# Fitting a minibinder to a DUF5666 domain

A protein surface that mixes charged side chains with glycine, proline and valine poses a problem of exchange. Every polar group a binder covers gives up water and needs a new partner, while nonpolar groups reward only a close fit. The target here, a DUF5666 domain-containing protein from Methylophilaceae, offers such a mixture.

Target sequence: MKLCNLFSTLSLLTVSTLLVSTPAMADEEFIGRIEERPAGNLGIWTISGQQVEVTEKTDIEPEQGPLVVGACVEVEHDKGVASEIETIKPEKCGKH

The starting binder has 92 residues: QEEEEIEIEVYRDKDGDRWISVIVRDGGLQRSFIIFRITDEQIWFNDYTENGIEEHWFPRKPDQIFRFTFEYNGKTYTLVFYVKENEAELYQ

The predicted pose of the binder on its target:
Amino acid sequence: MKLCNLFSTLSLLTVSTLLVSTPAMADEEFIGRIEERPAGNLGIWTISGQQVEVTEKTDIEPEQGPLVVGACVEVEHDKGVASEIETIKPEKCGKH
Amino acid sequence: QEEEEIEIEVYRDKDGDRWISVIVRDGGLQRSFIIFRITDEQIWFNDYTENGIEEHWFPRKPDQIFRFTFEYNGKTYTLVFYVKENEAELYQ
């Protein structure tokens, strides 16, 4: 009875398919009043004490009025960079 | 002269509500003094001055005219808003 297990496993070069599983975007949302913003759009906006950066890729949506100081807005952001700033009904910020 | 930095913005939003904003741009920053929102039923007013935010609600009436006097940089201004026409004028 011959028990020679001469399996040198041949390490084949496997073509690894690149499976990029992107996690769901973890955009954060908050509501607040604009406290400070640049005269142009680009740069740092302060909204309810929270600073976000507005870039050329930020969607600015005047749905419920102008995005001026004192306006109530909903902000979507990722790591401090705004993806969207949208005016909303002012009652949302005053809890009127 | 720098006195011309006060602007009035007037427009309609997607719901048909009308907005008037008195805006100051100073030193690369934007500030607002007065914001109006006119709905079918009410007029919302926000006075964003150095004394804080004052919010007011008025019933909407036909042919309303609003007059507001405010001071900026030692000058007195009067805002006149004609609700029916959706027009605003700024006087010094």

All structures here are models, and it is computation, not measurement, that decides whether a mutation strengthens, weakens or maintains binding. Each candidate is made from the best design so far, the incumbent, and compared with it. Mutations always refer to the binder.

## The binder's central strands

The first candidate combines L29K and N46L, and the pair is predicted to be very helpful. The starting design cannot be placed reliably on the target, but this one can. K29, on the binder's third strand, forms a salt bridge with target E36, and L46, on the fourth, rests against target G70. A lysine can answer a carboxylate, and a leucine can cover the surface a glycine leaves open, so either may contribute. This becomes the incumbent.

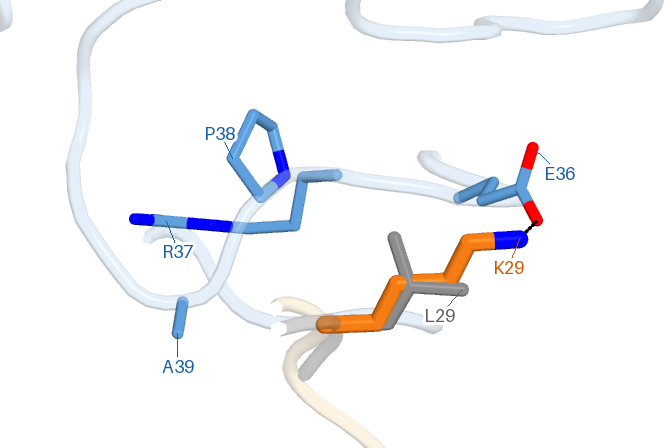
L29K near target E36, R37, P38 and A39, with the old side chain in gray, the new in orange and target residues in blue. Each close-up shows one of several predicted models, with close polar atoms joined by dashes; the text follows the consensus of the predictions, so the two can differ.

Q30D with Y48H is predicted to be very harmful, leaving no dependable model of the complex. In the incumbent, Q30 pairs backbone to backbone with target R37, touches target V68 and hydrogen-bonds to the backbone of target V69. Loop residue Y48 bonds to the backbone of target V69 and G70. Both replacements are shorter and may not reach these partners.

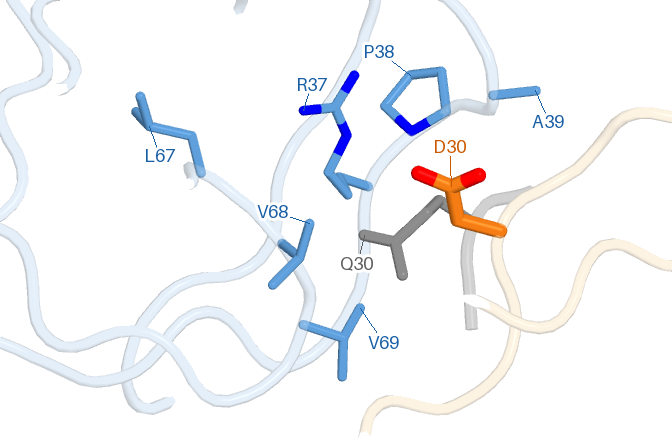
Q30D, superimposed on the incumbent's pose, beside target R37, V68 and V69.

A large loss is also predicted for I23L, R25N and L46I together. L23 still meets target V68, and I46 still meets target G70. On the second strand, N25 stays against target A39 but lacks the arginine's hydrogen bond to that residue's backbone. That bond may matter more than relief from the like charge of target R37, although the altered shapes at 23 and 46 could also be responsible.

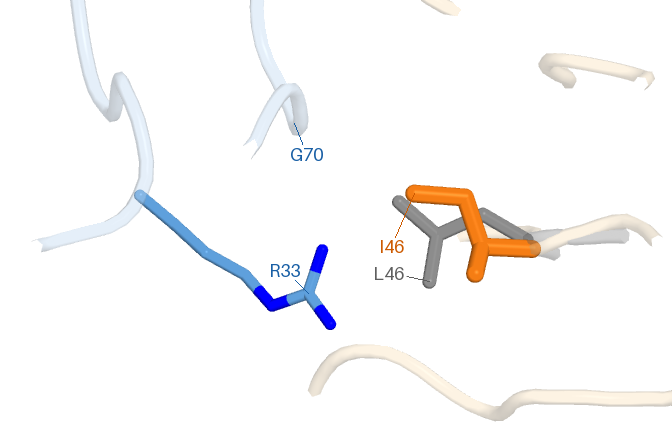
L46I with target R33 and G70.

Pairing R25N with I35P is predicted to be severely harmful, and the binder's position becomes uncertain. Besides losing the arginine, it gives up an isoleucine that lies over target V68 and G70. Proline has no backbone NH to donate and plausibly disrupts the third strand.

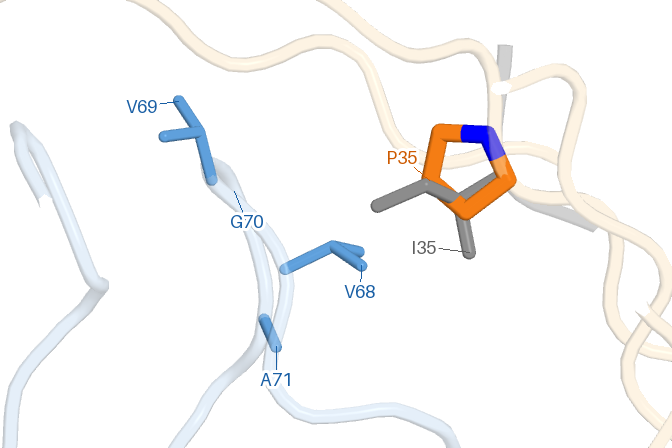
I35P, overlaid on the incumbent's pose, near target V68 and G70.

The candidate carrying D13E and Q30M fares far worse in the prediction. M30 keeps the backbone pairing with target R37 and the contact with target V68, but has no amide to bond to target V69. On the first strand, E13 gains a hydrogen bond to the backbone of target G65. However, binder D15 loses its bond to target Q64, and binder R37 its salt bridge to target E91. The new bond apparently cannot cover these losses.

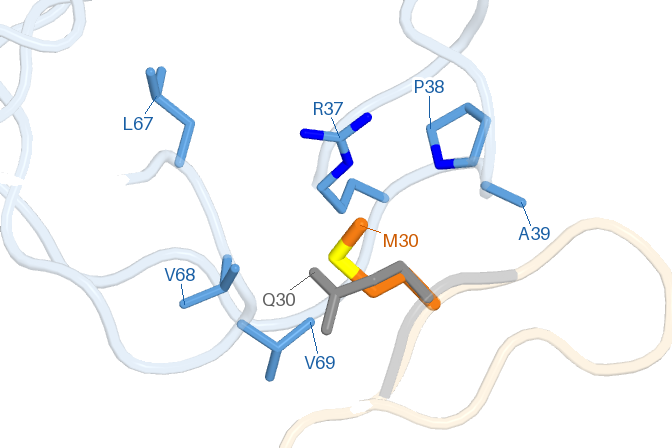
Q30M beside target R37, V68 and V69.

Y48F and I53T are jointly predicted to do great harm. Without the hydroxyl, F48 makes no hydrogen bonds to target V69 and G70, and remains in contact with V69 alone. Loop residue 53, which only grazes target R33 and G70 as isoleucine, falls out of contact as threonine. Reduced coverage of target G70 is one possible cause.

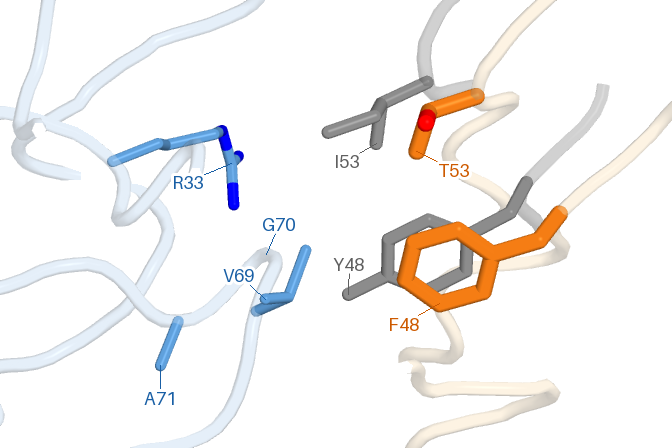
Y48F and I53T with target R33, V69, G70 and A71.

## Around the target's proline and valines

The combination of E9R, Y11R and D15T is predicted to be strongly harmful, and no trustworthy pose emerges. In the incumbent, E9 just reaches target P66, Y11 lies over target G65 and P66 while bonding to the G65 backbone, and D15 bonds to target Q64. Aromatic rings sit well against proline, so losing the tyrosine may be costly, but so may the large shift in charge.

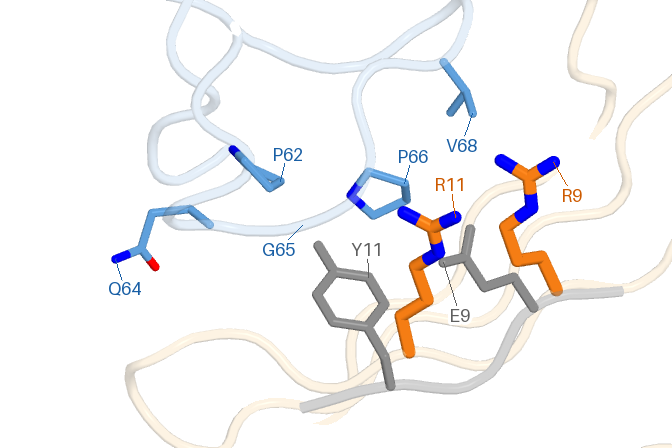
Y11R and E9R near target Q64, G65 and P66.

Next come I35L, Y48M and W57V, which together are predicted to be helpful. Where I35 touches target V68 and G70, L35 reaches P66, V68 and A71, and binder S21 now meets V68 too. M48 gives up the tyrosine's hydrogen bonds yet stays against target G70, so those bonds are not indispensable. Position 57 makes no lasting target contact either way. Better nonpolar fit is a reasonable explanation, though no single mutation can claim it. All three pass into the new incumbent.

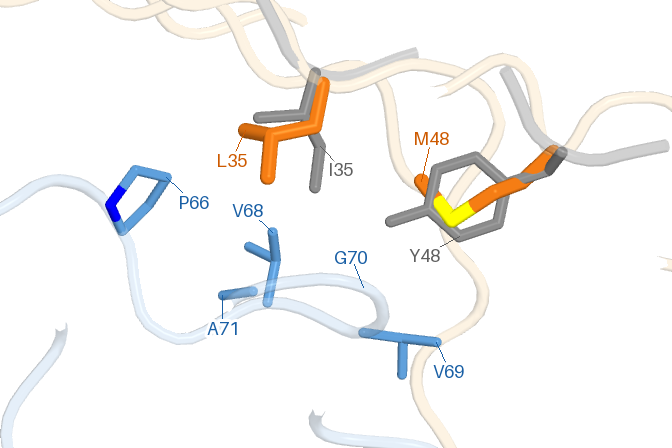
I35L and Y48M with target P66, V68, V69, G70 and A71.

## The charged flanks

Q30E with E55F is predicted to be very harmful. E30 forms a salt bridge with target R37, but loses the glutamine's backbone pairing with that residue and its contacts with target V68 and V69. Binder R25 also loses its bond to target A39. On the fifth strand, F55 gains contact with target R33 and P90. An attractive charge pair seems a poor trade for backbone hydrogen bonds.

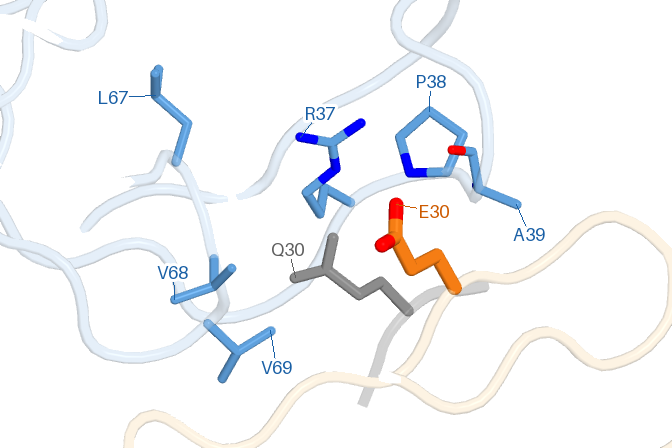
Q30E beside target R37, V68 and V69.

For K29I and E55W, the prediction is again a steep decline. I29 touches target E36 but cannot form the lysine's salt bridge. W55 settles against target P90 and binder W44 reaches target E91, while binder S21 leaves target V68 and binder R25 loses its bond to target A39. As with F55, the bulky ring may shift the binder toward one flank at the other's expense.

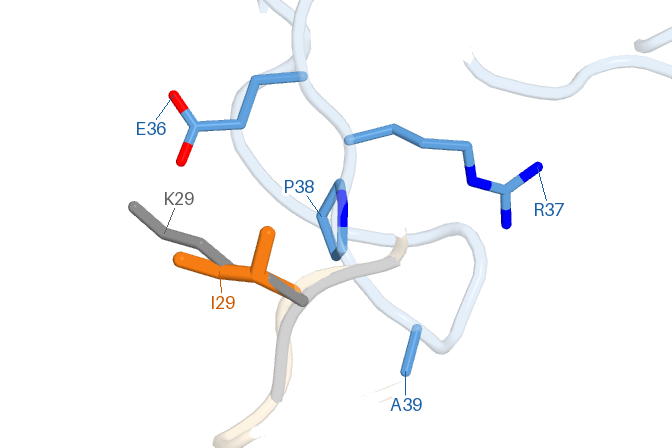
K29I near target E36, R37, P38 and A39.

Taken together, D15E, I53K and E55Q are predicted to be harmful. E15 preserves the hydrogen bond to target Q64. K53 only brushes target E35, and Q55 makes glancing contact with target R33 and the target's C-terminal tail. These small differences do not explain the decline.

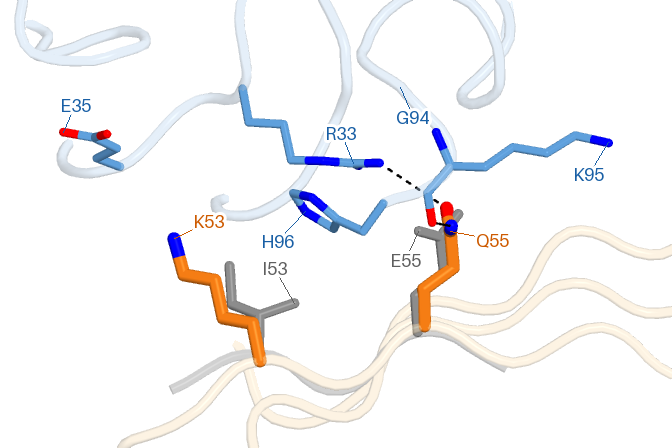
E55Q and I53K with target R33, E35, G94, K95 and H96.

Considerable harm is predicted from R37Y and L46Q. The binder's R37, on the third strand, lies against target P90 and forms a salt bridge with target E91, despite the like charge of target K89 nearby. Tyrosine keeps the proline contact and bonds to K89, but forfeits the bridge. Q46 bonds to the backbone of target G70 while losing the leucine's contact with target R33. The new hydrogen bonds apparently do not repay what they replace.

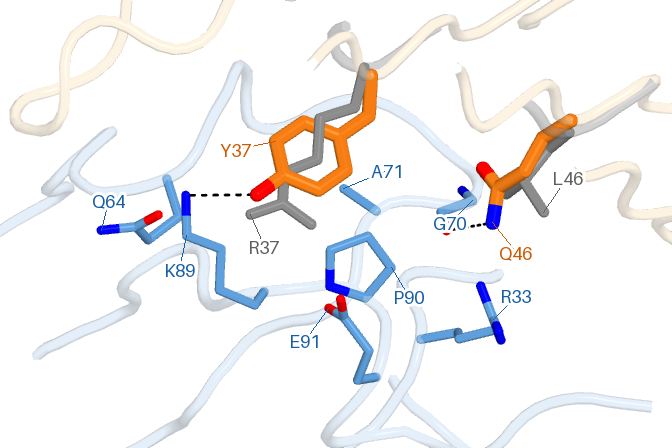
R37Y and L46Q with target R33, G70, K89, P90 and E91.

## Along the target's E63 to A71 segment

Y11N plus I23V is predicted to be harmful. V23 retains contact with target V68, whereas N11 hardly reaches target P66 and no longer covers G65. As with the earlier arginine at 11, the result is consistent with a preference for a ring over this glycine and proline.

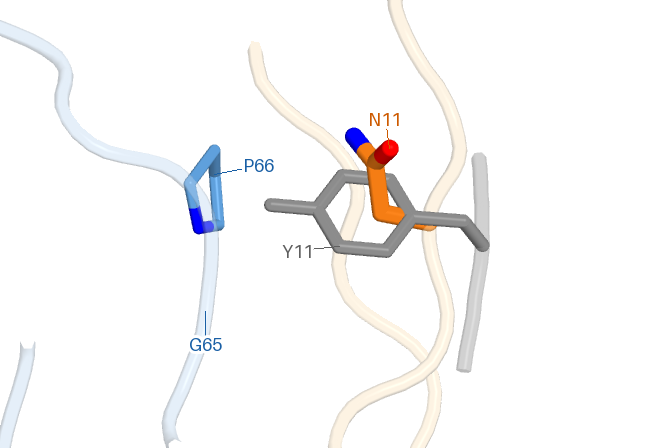
Y11N beside target G65 and P66.

The candidate with R25M and L35Q comes out far behind, by prediction. Like asparagine before it, M25 touches target A39 without bonding to its backbone. Q35 only skims the target residues that leucine covers, P66, V68 and A71. A polar amide is probably ill suited to that nonpolar patch.

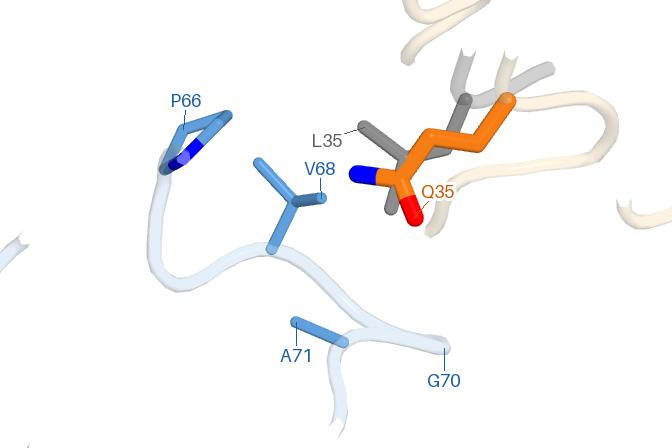
L35Q with target P66, V68, G70 and A71.

D13E, I23L and K29Q are predicted to be harmful as a set. L23 keeps its contact with target V68, but neutral Q29 loses the salt bridge to target E36. E13 again bonds to the backbone of target G65, and again binder D15 loses target Q64. Binder K14 also gives up its salt bridge to target E63. The repetition suggests that a longer side chain at 13 unsettles the adjoining loop.

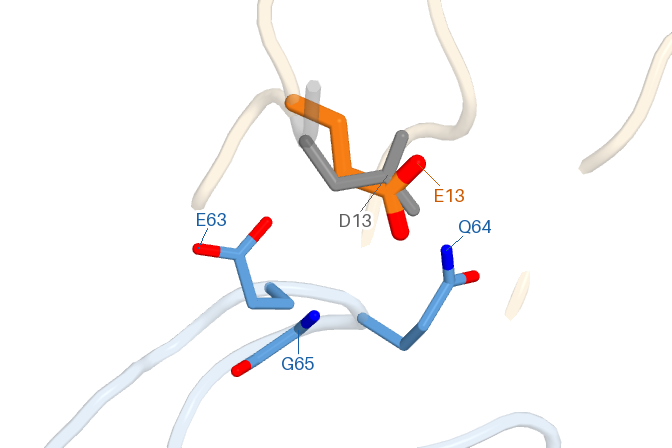
D13E near target E63, Q64 and G65.

Introducing K29N and S32L is predicted to be highly harmful, with no convincing placement of the binder. Asparagine cannot supply the charge that pairs with target E36. S32, on the third strand, touches target V69 and bonds to its backbone, and leucine may be too long for that space.

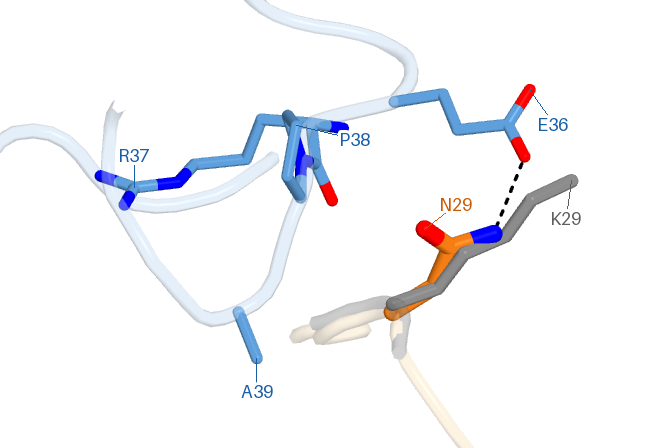
K29N near target E36, R37, P38 and A39.

The prediction for D15E, S32D and E55Q is likewise very harmful, and the pose is again unresolved. D15E and E55Q appear in an earlier candidate that keeps its pose, which directs suspicion to S32D. Aspartate would press a charge against target V69 and, unlike serine, cannot donate a side-chain hydrogen bond.

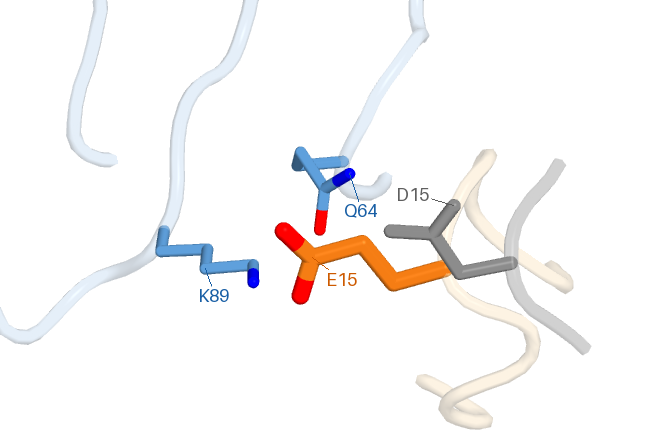
D15E, superimposed on the incumbent's pose, with target Q64 and K89.

S21V and S32V together are predicted to be helpful. V21, on the second strand, keeps the serine's contact with target V68. V32 gives up the hydrogen bond to target V69 but touches both V68 and V69, and binder M48 now reaches V69 as well, although binder I23 loses V68. Valine favors strands and is compact, so it plausibly adds nonpolar contact at 32 without leucine's length or aspartate's charge. This candidate takes over as the incumbent.

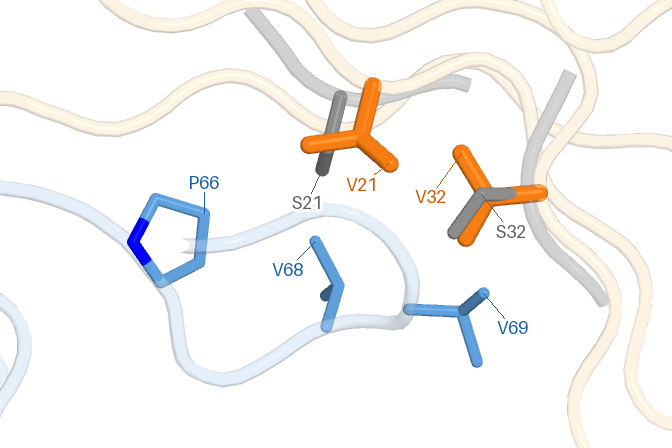
S32V and S21V with target P66, V68 and V69.

K14L with E55W is predicted to be harmful. In the loop, L14 retains the backbone hydrogen bond to target E63 but loses the salt bridge. W55 once more lies against target P90, while binder L46 loses contact with target R33. Either loss could outweigh the added aromatic contact.

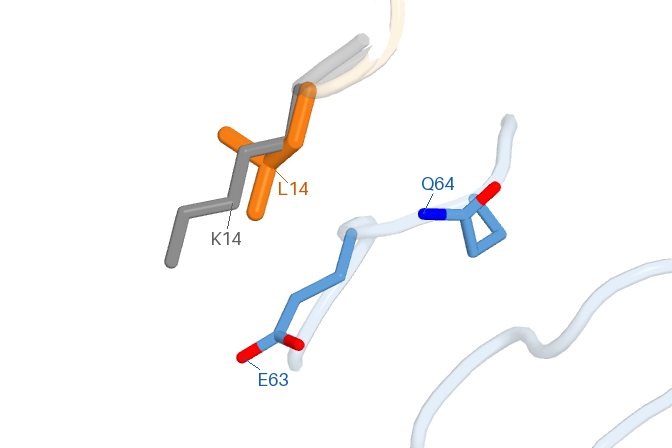
K14L beside target E63 and Q64.

## What the target asks of a binder

The best design carries L29K, N46L, I35L, Y48M, W57V, S21V and S32V. It has a confidently modelled interface and is predicted to bind far better than the start.

Its sequence is: QEEEEIEIEVYRDKDGDRWIVVIVRDGGKQRVFILFRITDEQIWFLDMTENGIEEHVFPRKPDQIFRFTFEYNGKTYTLVFYVKENEAELYQ

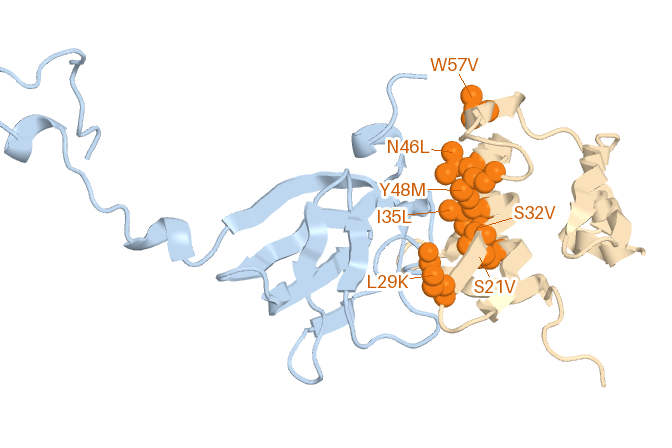
The final complex, with the target in pale blue, the binder in pale orange and side chains that differ from the start as orange spheres.

The predictions favor a nonpolar center over target V68, V69 and G70, made of compact valines at binder positions 21 and 32, leucines at 35 and 46, and methionine at 48. Binder Y11 covers target P66, while the untested W19 and W44 both meet target P90. Beside this center, binder G28 and Q30 pair with the backbone of target A39 and R37. Glutamine suits 30, probably because it also bonds to the backbone of target V69.

At the rim, the models favor positive side chains facing glutamates: binder K14 with target E63, binder K29 with target E36, and binder R37 with target E91. They also favor keeping the binder's aspartates at 13 and 15, next to target Q64, and its arginine at 25, against target A39.

The predictions argue against proline or a polar side chain at 35, length or charge at 32, neutral replacements for the salt bridges, and large rings at 55. Because every candidate changes several residues, these preferences remain inferences, firmest where they recur in different combinations.